# Side-chain swaps in a nanobody against an archaeal nucleotidyltransferase domain

The surface covered by this nanobody was mostly helical, with hydrophobic and aromatic side chains lying among lysines, arginine and glutamates, and a short loop contributing a leucine and a proline. It belonged to a nucleotidyltransferase domain-containing protein from a Candidatus Woesearchaeota archaeon. All structures and effects on binding described here were computed, not measured, and may be mistaken.

Target sequence, possibly one domain of the protein: MEGAIANANTEKNRVLQKLPGFVRKVVEDIKKNEKVVAIILFGSWTKGRVTPLSDIDLAVIIKEPDPKTEAEIGSMCSRMIDISLFHKLPVYIQHSILKDGIVLYLKKEDEDFYKEVVLKVIRNYLEMEWIYRKRLKEVFG

Starting nanobody (VHH): EVQLVESGGGLVQAGESLRLSCAASGSIRDYEYMGWYRQPPGKQREGVAAISSDGSAEYAESVKGRFAISKANAKNTVYLQMNSLRPEDTAVYYCKVFAYMDSYWGQGTQVTVSS

Predicted starting complex, target first:
């Protein structure tokens, strides 16, 4: 068990070392909102194909979303950082983020809520999987 | 808070048509898909047809060419036109709206196709 955890931490550390310093500042600013449960890095940075000009994709999970909180968090983007409200992403993307993304922040008090989000996304994905399979067939033939 | 109400089910003979409707009783700001699932007697519920918010439709292979899904966004309503019905289409048909993290199921409407 610890060997597998150490390998995952090593890859996370490599990705974190490559992140521009301003990303950490944005993550710290997002964390200040009490409704933020988690911040997850996804997209090109998790796939190993990154350049200094690559956009940073952050998904933000919030508890009890309301329009004011959504606007506040969504406004924290920049030219190089795209911020996505997790609850507004298509389920296919939510599933991919939870499967392949790197959790940069998870609030200790909300660990159970986070687990419930994971279960909900898996259930939703399975219910809609037949649709996604057909769309993939159309794209790849 | 959102209730889905299906209508249009009934008893028909093979080869006939039915049109199902599903109306949402609450406000749905955004949705990814609206669609239809069915549960044949003694079998698991299966997807039938789905339409995305931008109007793209997907169909189960068993109904492709016979069923058509459409929507009326102003009324938060989705329709399923079922043509050339077969006994194997007999099922309880359920409406589903997927609004990203939230999903809503209707209570179902019976469709029975006799030979």

Residues are numbered sequentially along each chain, not by an antibody scheme. In the starting model, the binder's CDR1 reached target Glu70, Pro90 and Met128, while CDR2 lay against target Trp130 and Ile131. CDR3 covered the target stretch from Phe86 to Pro90 and helical residues between Val117 and Met128. Each variant was made from, and compared with, the reference, meaning the best design up to that point.

1. Swapping Tyr100 to Gly in CDR3 was predicted to stabilize the complex. The tyrosine had rested on target Lys88, Leu89 and Pro90, whereas glycine made a backbone hydrogen bond to target Gln94. Binder Asp30 also gained a salt bridge to target Lys88, though it came near the like charge of target Glu70. Removing the ring may have let the binder settle more comfortably. This variant became the reference.

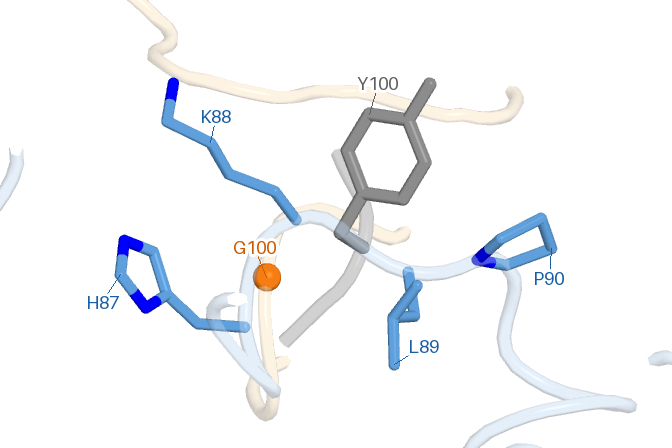
Tyr100 to Gly beside target His87, Lys88, Leu89 and Pro90, with the old side chain in gray, the new residue in orange and the target's residues in blue. The close-ups each come from a single predicted structure, whose polar contacts are dashed; the text follows the consensus of the predictions, so the two can differ.

2. Together, Arg29 to Pro, Glu32 to Tyr and Gly100 to His were predicted to destabilize the complex greatly. Proline lost the salt bridge to target Glu70. Tyrosine exchanged hydrogen bonds with target Tyr132 and the Val91 backbone for bonds to the backbone of target Lys88 and Leu89. Histidine bonded to the target's His87 backbone instead of Gln94 and leaned on Lys88, which binder Asp30 released. No single swap could be blamed, and none was kept.

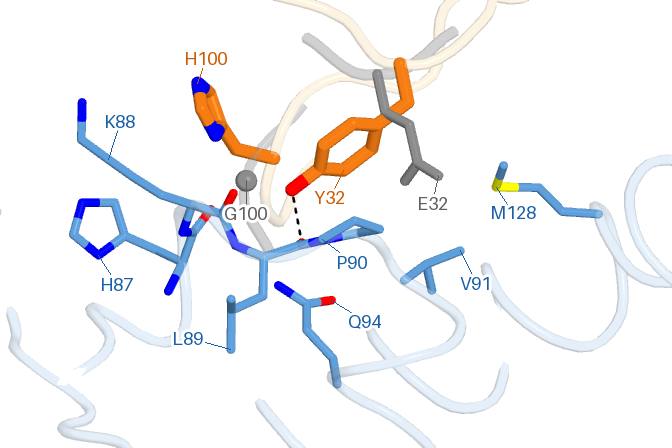
Glu32 to Tyr and Gly100 to His, with target His87 through Val91, Gln94 and Met128.

3. Arg29 to Ser in CDR1 was predicted to destabilize the complex. The short, neutral serine found no lasting contact where arginine had paired with target Glu70, and neighboring binder Asp30 lost its bridge to target Lys88. A new hydrogen bond between binder Ser56 and target Arg135 apparently did not compensate, so the reference stood.

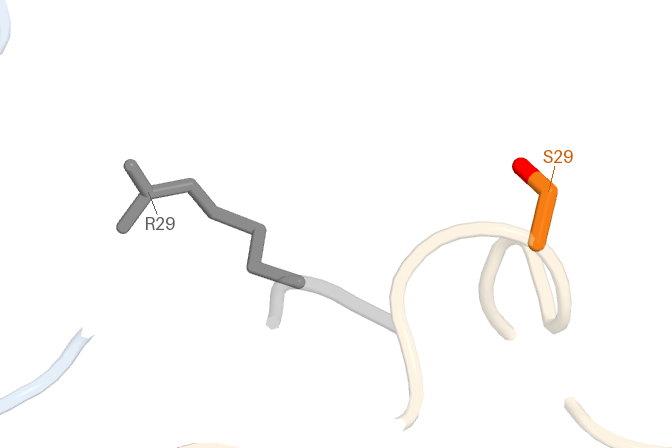
Arg29 to Ser, with the old binder laid onto the new pose and no target residue near enough to draw.

4. A large destabilization was predicted for the combination of Tyr33 to Trp, Ala50 to Gly and Asp102 to Pro. In the reference, the tyrosine and alanine together covered target Met128, Trp130 and Ile131, and the aspartate paired with target Lys120. The variant could not be placed reliably on the target, leaving its contacts unknown. Disturbed hydrophobic packing was one possible cause, and a proline constraint on CDR3 another. The swaps were discarded.

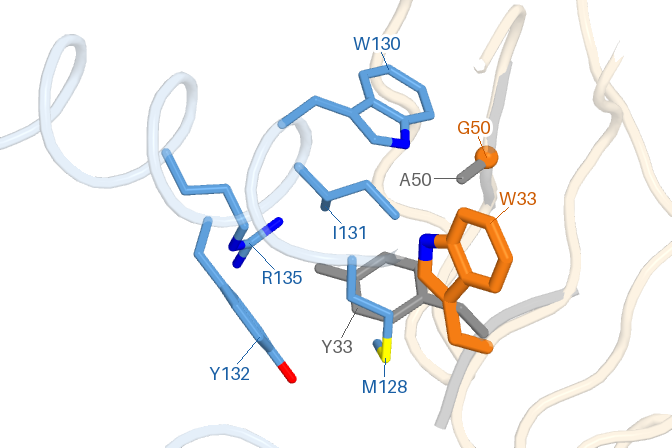
Tyr33 to Trp and Ala50 to Gly, laid onto the earlier design's pose beside target Met128, Trp130, Ile131, Tyr132 and Arg135.

5. Changing Ser103 to Leu in CDR3 was predicted to destabilize the complex severely. The serine had hydrogen-bonded to target Asn124, which leucine only grazed, and the bridge from binder Arg29 to target Glu70 also disappeared. A small polar group probably suited the asparagine amide better than a bulky hydrocarbon did. Serine was retained.

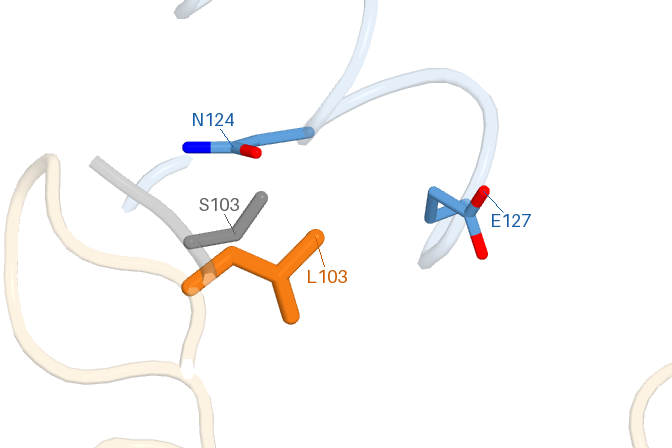
Ser103 to Leu, with target Asn124 and Glu127.

6. The swap of Ser52 to Leu in CDR2 was predicted to destabilize the complex. Serine had no regular partner, whereas leucine lay against target Ile131 and Arg135. Binder Ser56 gained a hydrogen bond to that arginine and binder Phe98 reached target Val91, but binder Arg29 parted from target Glu70. The added packing may have come at the cost of fit elsewhere, and the reference was kept.

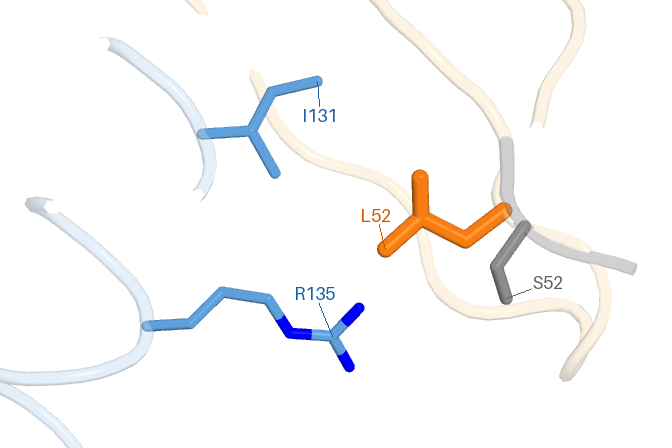
Ser52 to Leu, with target Ile131 and Arg135.

7. Ser56 to Thr left the predicted stability about the same. This CDR2 serine had only brushed target Arg135, and threonine made no persistent contact. Binder Glu58 stopped resting against that arginine, at no evident cost. The position seemed too peripheral for an extra methyl group to matter, and the swap was not adopted.

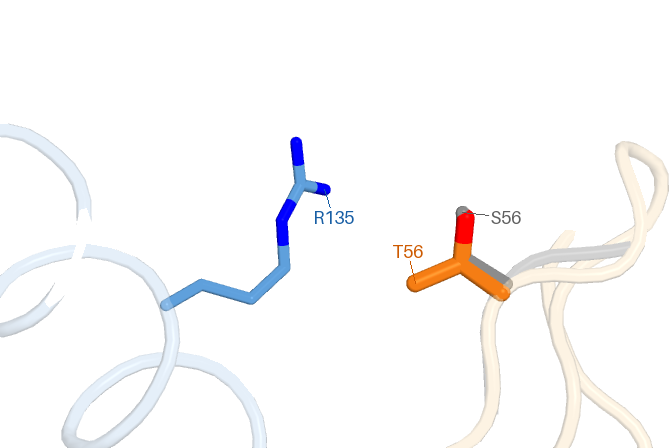
Ser56 to Thr, with target Arg135.

8. Shortening Glu58 to Asp in CDR2 was predicted neither to stabilize nor to destabilize the complex appreciably. Aspartate preserved the contact with target Ile131 and the salt bridge to target Arg135. It no longer sat near the like charge of target Glu138, but packing against the arginine was lost, as was the hydrogen bond from binder Glu32 to target Tyr132. Gains and losses may have cancelled, and glutamate stayed.

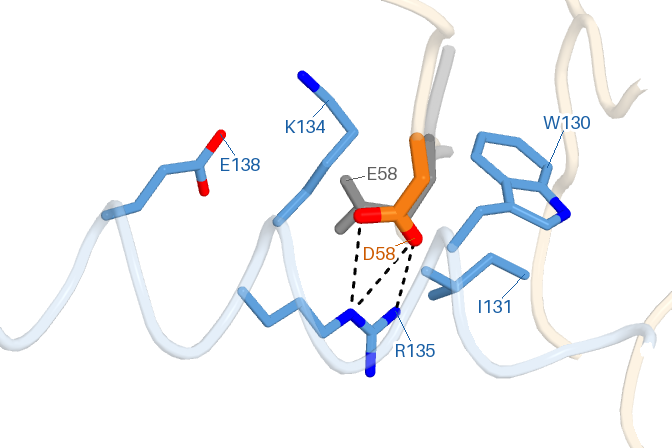
Glu58 to Asp among target Trp130, Ile131, Lys134, Arg135 and Glu138.

9. With Tyr59 to His in CDR2, predicted stability was essentially unchanged. The tyrosine's backbone had hydrogen-bonded to target Lys134, while histidine merely skimmed target Trp130. Binder Glu58 also lost its salt bridge to target Arg135, suggesting that neither polar link was essential. The reference remained as it was.

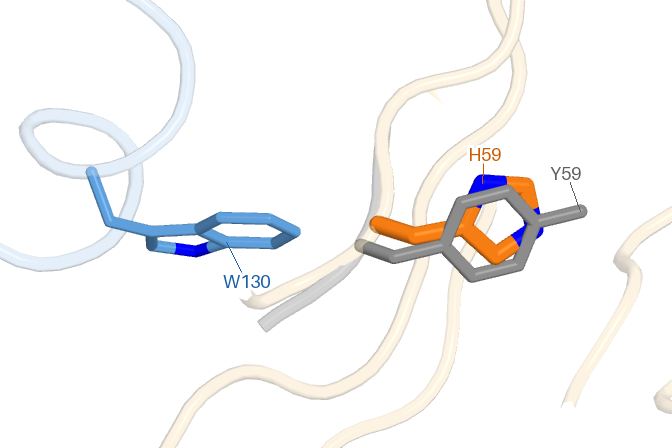
Tyr59 to His, with target Trp130.

10. Arg29 to Leu was predicted to destabilize the complex strongly. Like serine before it, leucine could not pair with target Glu70 and found no other partner, and binder Asp30 again let go of target Lys88. Hydrophobic bulk thus appeared to be no substitute for arginine, although the contacts did not explain why leucine fared worse than serine. The swap was dropped.

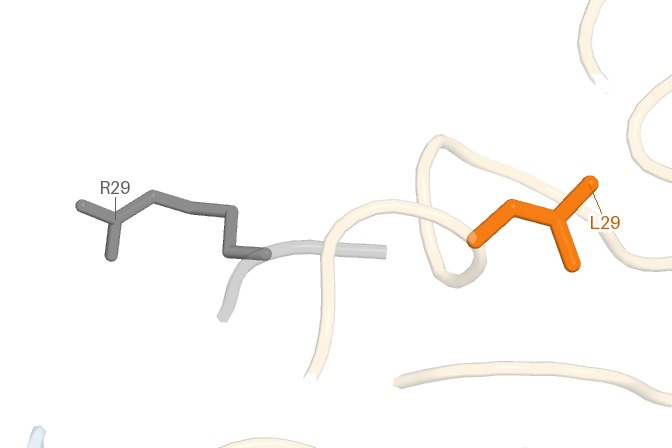
Arg29 to Leu, with the old binder superimposed on the new pose and no target residue within drawing range.

11. Destabilization was predicted for Asp30 to Pro in CDR1. Aspartate had lain against target Lys88 and formed a salt bridge with it, despite the nearby negative charge of target Glu70. Proline engaged neither, and the backbone bond from binder Gly100 to target Gln94 vanished too. Either the lost contacts or proline's restriction of the loop could have been responsible. The reference was unchanged.

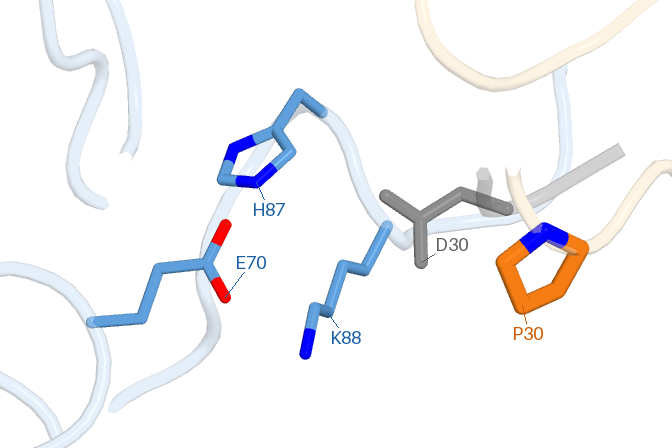
Asp30 to Pro, with target Glu70, His87 and Lys88.

12. Exchanging Arg29 to Ile was predicted to destabilize the complex. Isoleucine made no sustained contact, and the salt bridges from binder position 29 to target Glu70 and from binder Asp30 to target Lys88 were lost. The same pattern with serine and leucine suggested that arginine helped to position this part of CDR1, and it was retained.

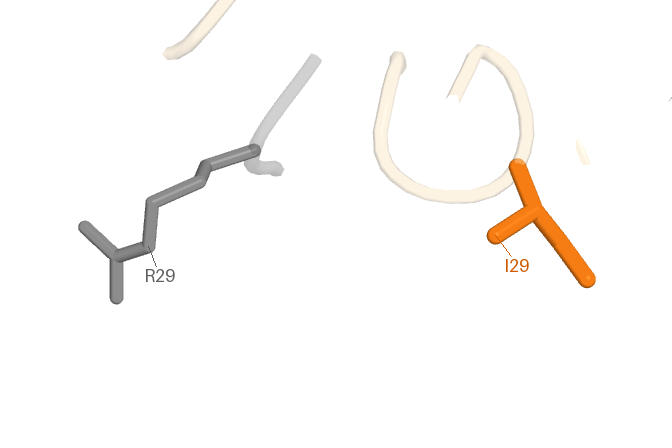
Arg29 to Ile, with the old binder overlaid on the new pose and no target residue close enough to show.

13. On its own, Gly100 to His made little difference to predicted stability. Histidine held no steady contact, the backbone bond to target Gln94 was gone, and binder Arg29 lost its bridge to target Glu70. New packing may have compensated, as binder Tyr37, Phe98 and Met101 met target Trp130, Val91 and Gln94, respectively. Histidine alone therefore did not account for the result of variant 2. Glycine stayed in the reference.

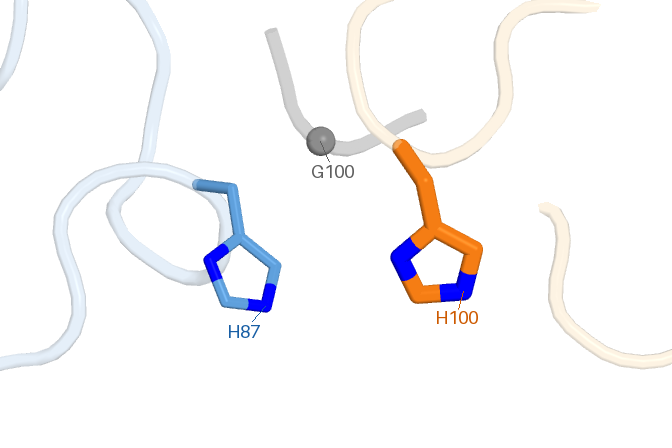
Gly100 to His, with target His87.

14. Gly100 to Ile was predicted to destabilize the complex greatly. Isoleucine pressed against target His87, Lys88 and Leu89 in place of the bond to Gln94, and binder Met101 lost its backbone hydrogen bond to target Asn124. Tyrosine had also occupied this patch and fared worse than glycine, whereas the tolerated histidine of variant 13 stayed clear. Bulk lodged here may have displaced CDR3, and the swap was rejected.

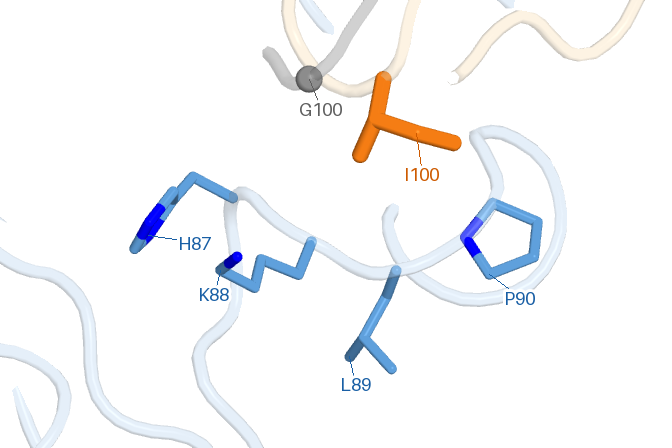
Gly100 to Ile beside target His87, Lys88, Leu89 and Pro90.

15. Combining Tyr33 to Gly, Tyr59 to Asp and Asp102 to Gly gave a large predicted destabilization. The original residues had supplied, respectively, packing on target Met128 and Ile131, a backbone bond to target Lys134 and a salt bridge to target Lys120. No trustworthy arrangement of the new complex emerged. As in variant 4, losing Tyr33 was a plausible cause, but its effect was not isolated. None of the swaps was carried forward.

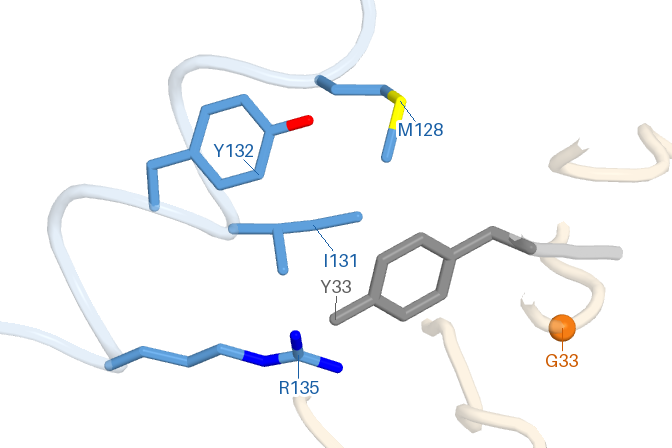
Tyr33 to Gly, with target Met128, Ile131, Tyr132 and Arg135.

16. Together, Asp30 to Asn, Phe98 to Gln and Met101 to Leu were predicted to stabilize the complex. On the target, leucine kept methionine's contacts with His87, Val117 and Asn124, traded Phe86 for Gln94 and Lys120, and added a backbone-to-backbone hydrogen bond with His87. Glutamine stayed against target Asn124 and Met128 while exchanging Glu127 for Val91. Asparagine had no lasting partner, and the CDR1 bridges to target Glu70 and Lys88 disappeared, along with binder Gly100's bond to target Gln94. A better-seated CDR3 may have outweighed these losses, though no swap could be credited individually. This variant became the reference.

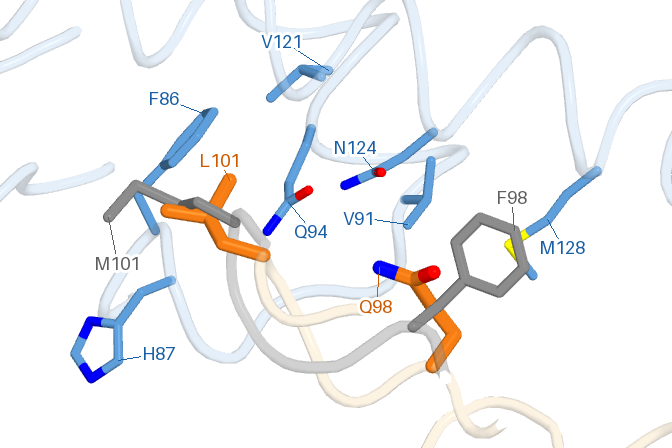
Met101 to Leu and Phe98 to Gln among target Phe86, His87, Val91, Gln94, Val121, Asn124 and Met128.

17. In this new background, Ser52 to Leu left predicted stability about level. Serine now hydrogen-bonded to target Arg135, which leucine scarcely reached. The same swap had been harmful in variant 6, perhaps because it then cost the bridge between binder Arg29 and target Glu70, which this reference already lacked. Serine was kept.

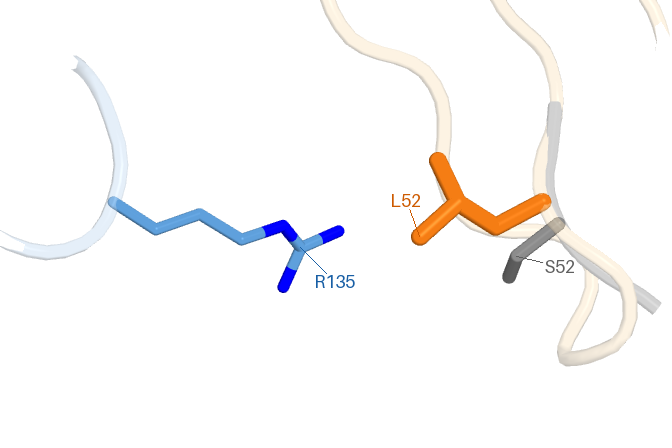
Ser52 to Leu, with target Arg135.

18. Asp102 to Phe in CDR3 was predicted to stabilize the complex. The aspartate, once paired with target Lys120, made only glancing contact with it in this reference. Phenylalanine rested against target His87, and binder framework residue Arg45 gained a salt bridge to target Glu127, although binder Ser56 lost a hydrogen bond to target Arg135. An underused charge had probably been traded for useful packing between rings. The swap was adopted.

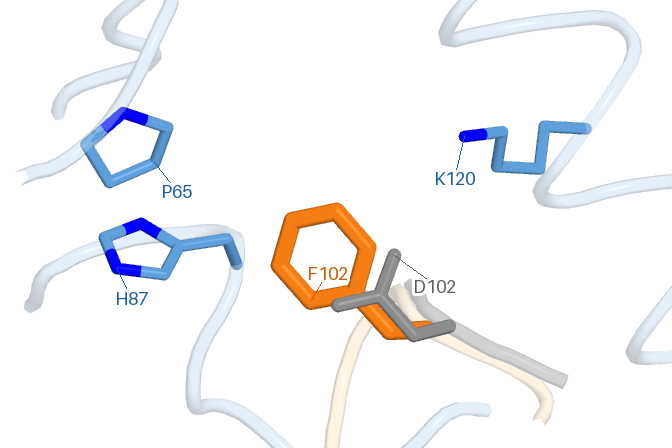
Asp102 to Phe, with target Pro65, His87 and Lys120.

Variant 18 was the best design overall, carrying Asp30 to Asn, Phe98 to Gln, Tyr100 to Gly, Met101 to Leu and Asp102 to Phe. Its interface was modelled with confidence, and its complex was predicted to be far more stable than that of the starting nanobody.

Final sequence: EVQLVESGGGLVQAGESLRLSCAASGSIRNYEYMGWYRQPPGKQREGVAAISSDGSAEYAESVKGRFAISKANAKNTVYLQMNSLRPEDTAVYYCKVQAGLFSYWGQGTQVTVSS

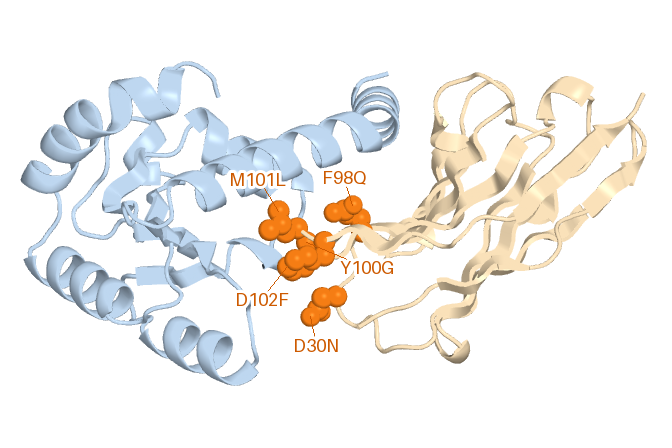
The whole final complex, with the target in pale blue, the binder in pale orange and side chains that differ from the start as orange spheres.

Against this target, the predictions favored a CDR3 fitted closely to the surface between target His87 and Asn124. On the binder, that meant glycine at 100, an aromatic ring at 102 and a small hydrogen-bonding serine at 103. Aliphatic Leu101 and polar Gln98 were favored as a set with Asn30.

The rest of the modelled interface relied on residues present from the start, most of them never tested singly. Binder Tyr33 and Ala50 covered the hydrophobic patch of target Met128, Trp130 and Ile131. Binder Glu32 hydrogen-bonded to target Val91 and Tyr132, and binder Tyr37 to target Glu127 and Trp130. Complementary charges paired binder Arg45 and Lys96 with target Glu127, and binder Glu61 with target Lys134.

The predictions disfavored isoleucine or tyrosine at binder position 100, leucine at 103, proline at 30 and the combined swaps that removed Tyr33. They also favored keeping Arg29 over every replacement tried, even though its salt bridge was absent from the final model. Modest changes at 56, 58 and 59 offered no predicted gain, and leucine at 52 was neutral at best.